# Fitting a nanobody to the strand and helix of a DUF2325 protein

An arginine on a β-strand was the landmark of this site on the DUF2325 domain-containing protein from Porcincola intestinalis. The starting binder, a nanobody, covered that strand and a neighbouring helix. All structures and outcomes here were computed by a predictive model, and none was tested experimentally.

Target sequence: MSIVIIGGNECMERDYLNLCKEHGCNAKVFCKYKSCMKDRIGNPDLMILFTHTVSHKMIKVALDSAGTGTQIVRTHTSSKTSLRSILRTYAQT

Starting nanobody: QVQLQESGGGSVQAGGSLRLSCVASGSIFRILMEDWYRQAPGKQRELVAGIAILGSTEYGDFVKGRFTISRDNAKNTVYLQMDSLKPEDTAVYYCAAWIRPTPRSVSLYWGHGTQVTVSS

Residues are numbered sequentially along each chain, not by an antibody scheme. The binder's Asp35 and Glu58 initially formed salt bridges with the target's arginine, Arg74. Of the three binding loops, CDR2 lay along the strand, CDR3 covered the helix, and CDR1 reached both.

## CDR2 and the strand around Arg74

The first variant combined Ala52→Thr, Ser56→Asn and Glu58→Asp in CDR2 and was a better predicted binder. Thr52 kept alanine's packing and added a hydrogen bond to the backbone of target Ile72. Asn56 preserved a bond to the target's Arg74 backbone while gaining packing, and the shorter Asp58 retained the salt bridge and bonded to the backbone of target His76. Compact polar groups apparently suited this exposed main chain, and the variant became the current lead.

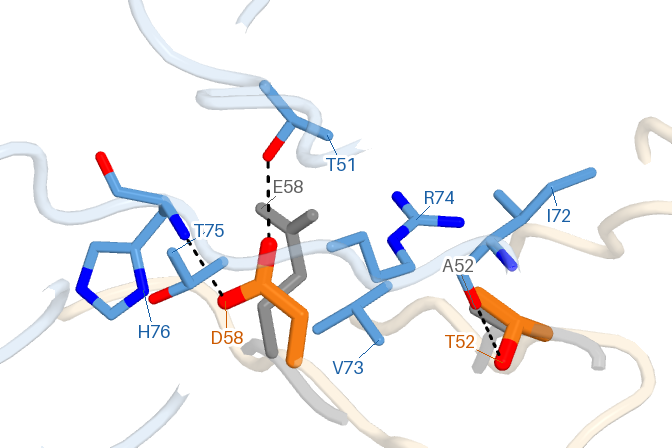
Glu58→Asp and Ala52→Thr, with old side chains gray, new ones orange, and target residues including Ile72, Arg74 and His76 blue. In every panel, a dashed line is a polar contact in that particular model; the discussion ignores those that don't recur across predictions.

Pairing Asn56→Ser in CDR2 with Val106→Thr in CDR3 gave a poorer predicted binder. Thr106 gained a side-chain hydrogen bond to target Asp64, but Ser56 lost both packing and backbone bonding to target Arg74. The losses along the strand may have outweighed the gain on the helix.

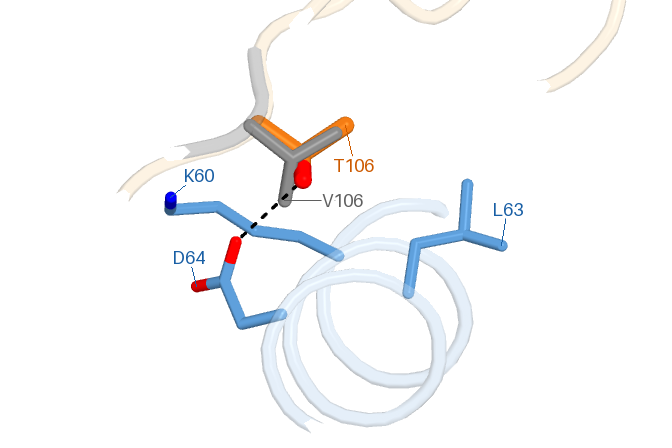
Val106→Thr beside target Lys60, Leu63 and Asp64.

With Leu32→Arg, Asn56→Tyr and Ser105→Asn, one in each loop, the nanobody was a far poorer predicted binder. Arg32 reached the backbone of target Thr70 but gave up hydrophobic contact with target Leu63. Tyr56 met target Tyr90 at the expense of asparagine's backbone bond. Either exchange could have been costly, whereas Asn105 remained peripheral.

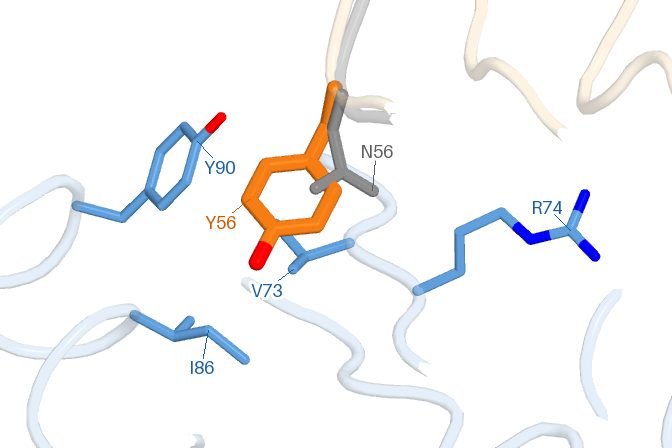
Asn56→Tyr among target Val73, Arg74, Ile86 and Tyr90.

Glu34→Arg in CDR1 and Leu54→Phe in CDR2 left predicted binding essentially unchanged. Position 34 only grazed target Arg74, whichever charge it carried. The phenyl ring extended packing from target Gln71 to Thr70 and Ile72, while other contacts came and went. With no net benefit, the current lead stood.

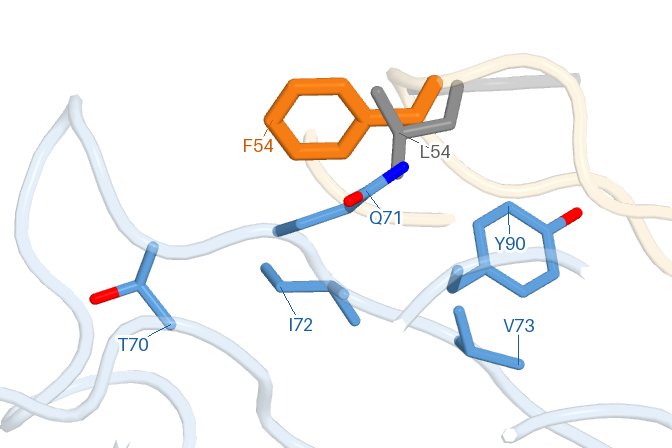
Leu54→Phe with target Thr70, Gln71 and Ile72.

## Hydrophobic contacts on helix and strand

A variant carrying Arg30→Leu and Leu32→Phe in CDR1 and Trp98→Tyr in CDR3 was a much poorer predicted binder. Leu30 lost contact with target Thr68, although Phe32 kept leucine's partners. Tryptophan had covered target His56, Ile59, Lys60 and Leu63; the smaller tyrosine hydrogen-bonded to His56 but no longer lay against Lys60. Reduced coverage of the helix was one plausible cause.

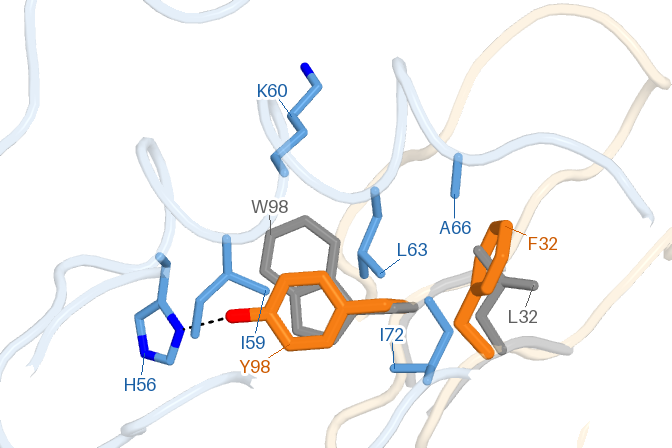
Trp98→Tyr and Leu32→Phe with target His56, Ile59, Lys60, Leu63 and Ile72.

Thr52→Leu and Leu54→Asn in CDR2, together with Pro101→Val in CDR3, produced a far poorer predicted binder. Leu52 still rested on the strand but had no hydroxyl for the backbone of target Ile72, to which Asn54 now bonded. Position 101 made no lasting target contact in either form, though removing proline might have loosened the loop.

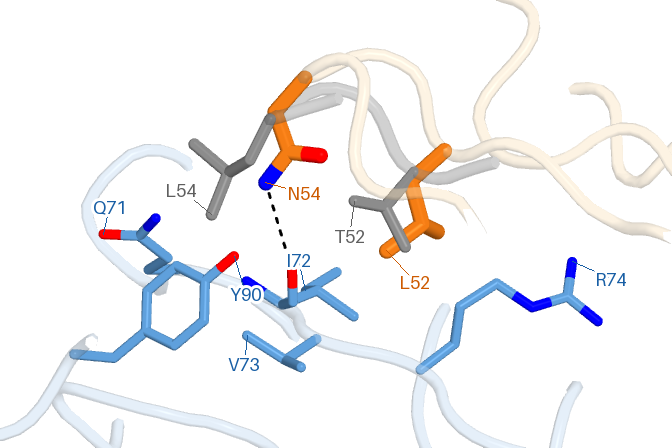
Thr52→Leu and Leu54→Asn along target Gln71 to Arg74.

Thr52→Leu and Leu54→Asn were next joined by Asn56→Ser, and this variant was a much poorer predicted binder. Leu52 lost target Ile72, Asn54 bonded to target Tyr90, and Ser56 disengaged. None of these positions now hydrogen-bonded to the strand's backbone, which probably weakened the modelled grip of CDR2.

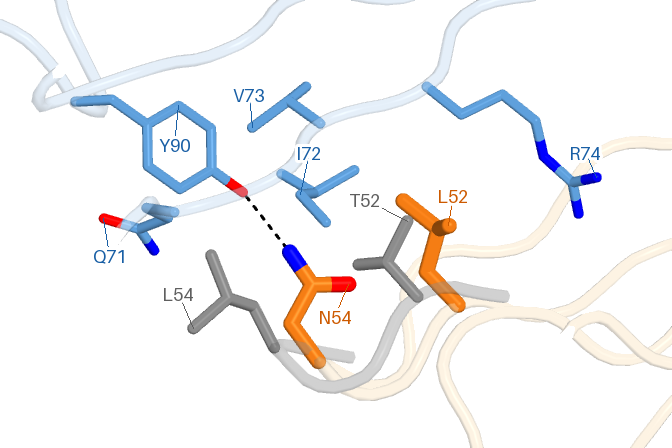
Thr52→Leu and Leu54→Asn with target Ile72, Val73, Arg74 and Tyr90.

Combining Glu34→Leu in CDR1 with Ile51→Gln in CDR2 made a poorer predicted binder. Leu34 lost a marginal contact with target Arg74, and Gln51 brushed that residue much as isoleucine had. These small differences did not explain the decline.

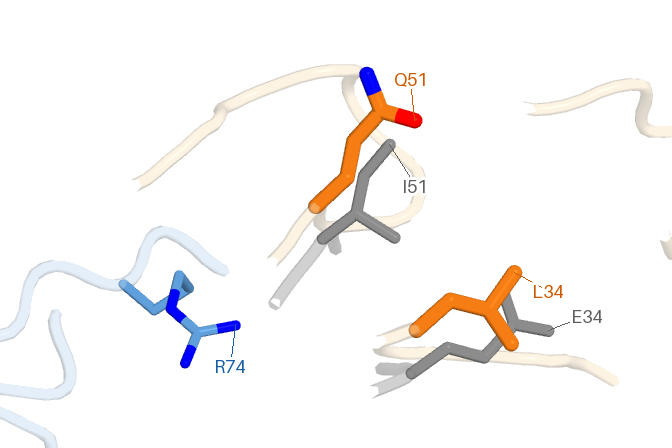
Ile51→Gln and Glu34→Leu near target Arg74.

Thr52→Leu with Trp98→Leu yielded a far poorer predicted binder, one that could not be placed reliably on the target. The replacements removed a hydroxyl that had bonded to the strand and a broad ring that had covered the helix, perhaps undermining both sides of the interface at once.

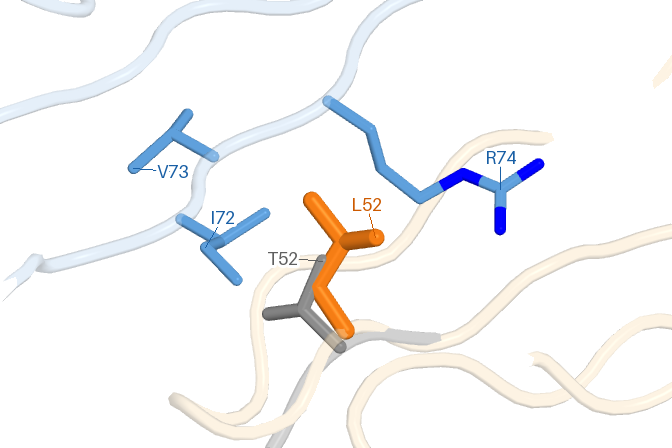
Thr52→Leu, superimposed on the earlier design's pose, with target Ile72, Val73 and Arg74.

## The strand at Ile72 and the helix at Asp64

The variant bearing Leu54→Asn in CDR2 and Ser105→Asn in CDR3 was a better predicted binder. Asn54 kept leucine's packing against target Gln71 and added a bond to the Ile72 backbone, this time with the binder's Thr52 still present. Asn105 only skimmed target Lys60 and Asp64, while the binder's Arg100 gained a bond to the Asp64 backbone. The added backbone bonds may have outweighed contacts lost elsewhere. Both replacements entered the current lead.

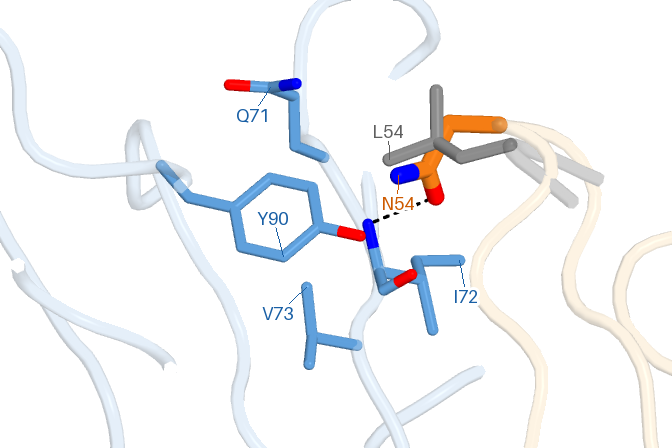
Leu54→Asn beside target Gln71, Ile72, Val73 and Tyr90.

Adjacent CDR3 replacements, Val106→Thr and Ser107→Asn, gave a much poorer predicted binder with no dependable pose. Val106 had nestled against target Lys60, Leu63 and Asp64, whereas Ser107 had no stable target contact. Without a trustworthy structure, the loss could not be traced to either.

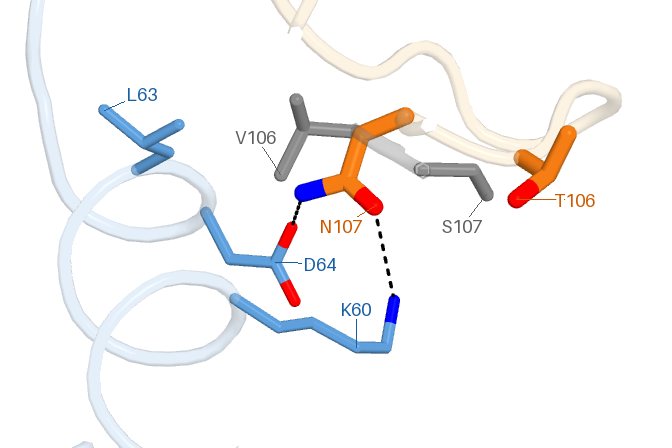
Ser107→Asn and Val106→Thr with target Lys60, Leu63 and Asp64.

When Val106→Thr was paired with Asn54→Ser in CDR2, the result was a better predicted binder. The small Ser54 kept the bond to the backbone of target Ile72. Threonine, similar in shape to valine, retained its main-chain bonds and packing on target Leu63 while offering a hydroxyl to target Asp64. The binder's Asn105 also gained a bond to target Lys60. This variant became the current lead, although Thr106's presence in two poorer variants suggested that the accompanying replacements mattered.

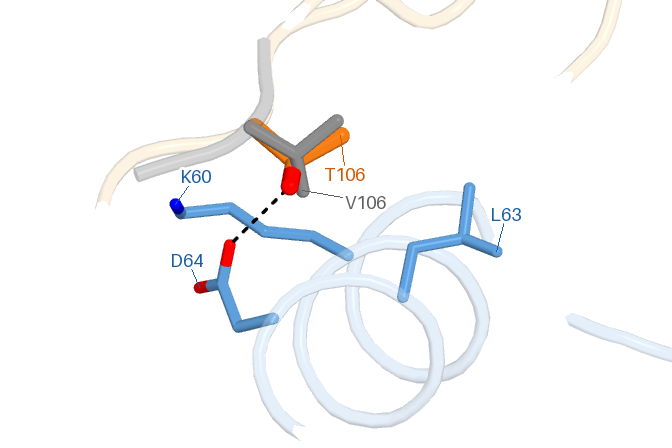
Val106→Thr against target Lys60, Leu63 and Asp64.

## CDR1 and the CDR3 segment beside the helix

Phe29→Leu in CDR1 with Ser107→Asn in CDR3 made a far poorer predicted binder, whose placement was uncertain. Neither original residue had touched the target consistently, so an effect on loop shape seemed more likely than the loss of a direct interaction.

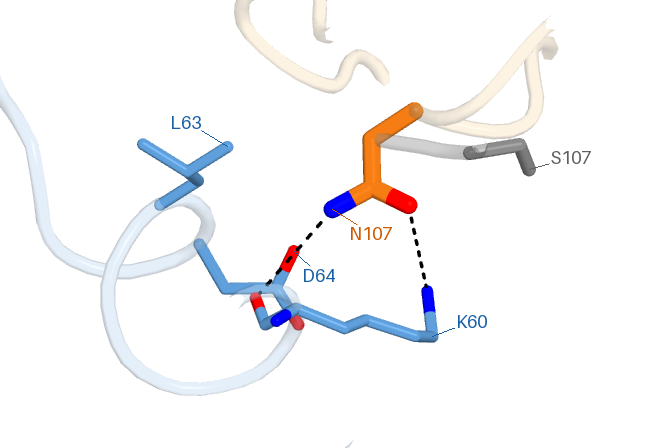
Ser107→Asn with target Lys60, Leu63 and Asp64.

Glu34→Met in CDR1, combined with Ser107→Asn, gave a much poorer predicted binder that found no reliable orientation. Glu34 had made only glancing contact with target Arg74. All three variants containing Asn107 had now behaved alike, implicating that replacement, though it was never tested alone.

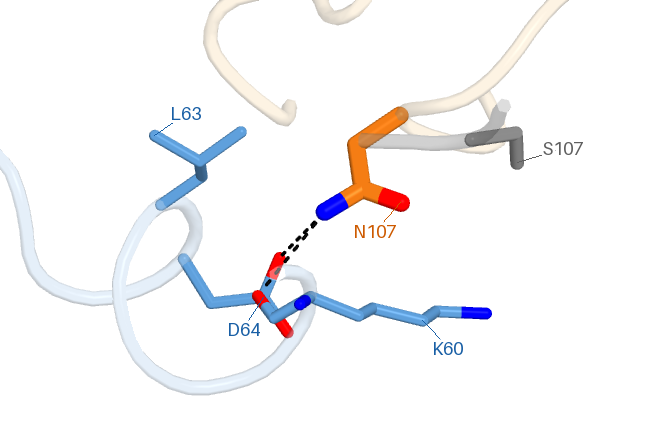
Ser107→Asn and the target helix residues Lys60, Leu63 and Asp64.

The variant with Leu32→Ala in CDR1 and Thr106→Asn in CDR3 was a far poorer predicted binder, and its pose was unresolved. Both original side chains had leaned on target Leu63. Alanine's short reach and asparagine's polar amide were probably inadequate partners for that hydrophobic residue.

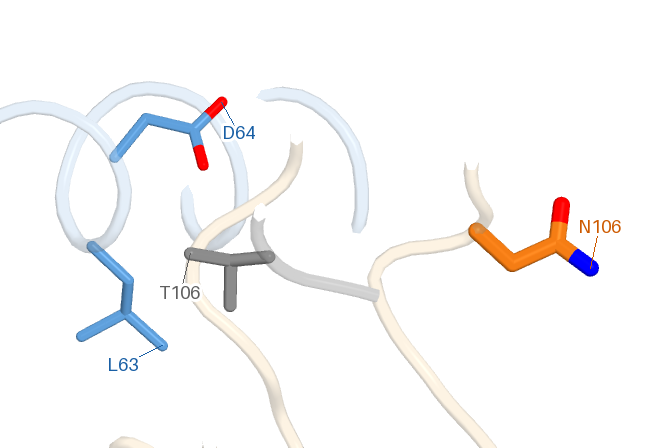
Thr106→Asn, overlaid on the earlier design's pose, with target Leu63 and Asp64.

Leu32→Ala and Asp35→Glu in CDR1, plus Gly50→Ala in CDR2, produced a much poorer predicted binder without a credible docked position. Leu32 had contacted target Leu63, Asp35 had formed a salt bridge with target Arg74, and Gly50 had lain beside that arginine. Lost packing or crowding around the salt bridge could have contributed.

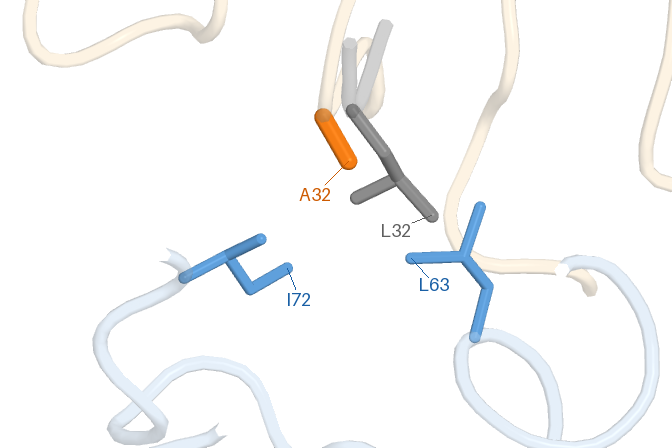
Leu32→Ala with target Leu63 and Ile72.

## The helix face and the surroundings of Arg74

Within CDR3, Trp98→Ile and Leu108→Val resulted in a far poorer predicted binder. Ile98 still touched target His56, Ile59 and Leu63 but lost Lys60, which Val108 now reached. The binder's Asn105 also lost its bond to that lysine, and Thr106 came away from target Leu63. Smaller aliphatic groups apparently could not substitute for the broad indole surface.

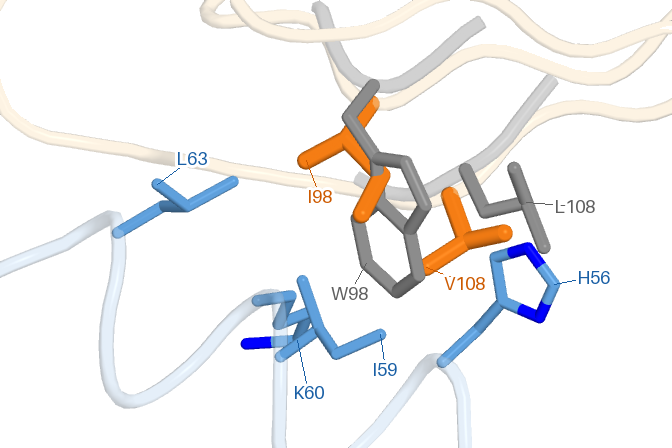
Trp98→Ile and Leu108→Val with target His56, Ile59, Lys60 and Leu63.

Gly50→Arg in CDR2 and Thr106→Ile in CDR3 made the nanobody a much poorer predicted binder. Arg50 hydrogen-bonded to target Thr51 but brought a positive charge close to target Arg74. Ile106 kept contact with target Leu63 while losing its bonds to Asp64. Charge repulsion and lost hydrogen bonding were both reasonable explanations.

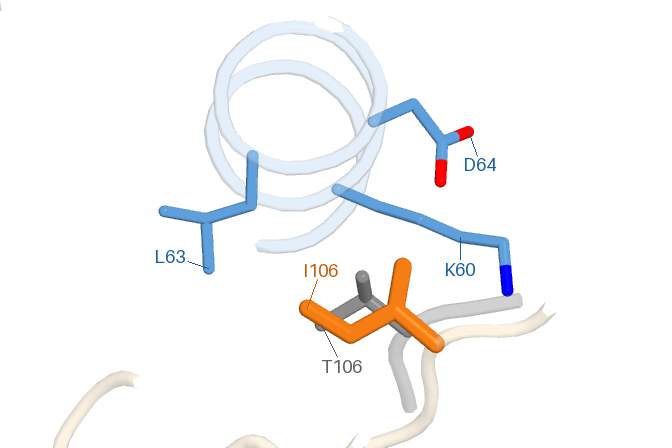
Thr106→Ile beside target Lys60, Leu63 and Asp64.

## The whole interface

The best design carried Ala52→Thr, Leu54→Ser, Ser56→Asn, Glu58→Asp, Ser105→Asn and Val106→Thr. It was a far better predicted binder than the starting nanobody, and its interface was modelled with confidence.

Final nanobody: QVQLQESGGGSVQAGGSLRLSCVASGSIFRILMEDWYRQAPGKQRELVAGITISGNTDYGDFVKGRFTISRDNAKNTVYLQMDSLKPEDTAVYYCAAWIRPTPRNTSLYWGHGTQVTVSS

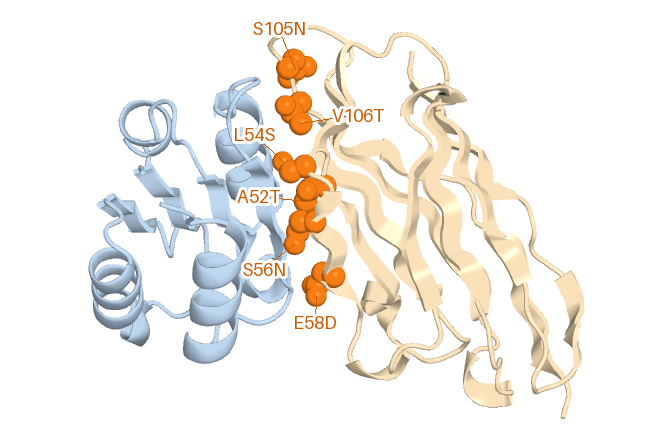
The final complex, with the target pale blue, the binder pale orange, and side chains that differ from the start as orange spheres.

Because replacements always came in groups, preferences at individual positions remained inferences. Along the strand, the predictions favored compact polar side chains that bonded to the target's backbone: binder Thr52 and Ser54 to Ile72, Asn56 to Arg74, and Asp58 to His76. The target's Arg74 side chain paired with binder Asp35 and lay against binder Met33.

On the helix, they favored the binder's broad Trp98, hydrophobic Leu32 against target Leu63, and Thr106, which combined packing with a bond to target Asp64. Binder Arg100 and Asn105 supplied further hydrogen bonds.

The combinations to avoid, by these predictions, were those that placed leucine at binder position 52, arginine at 50 or asparagine at 107, or that replaced Leu32, Asn56 or Trp98. Overall, the predictions favored a binder that met the strand with short hydrogen-bonding groups and kept the helix well covered with hydrophobic ones.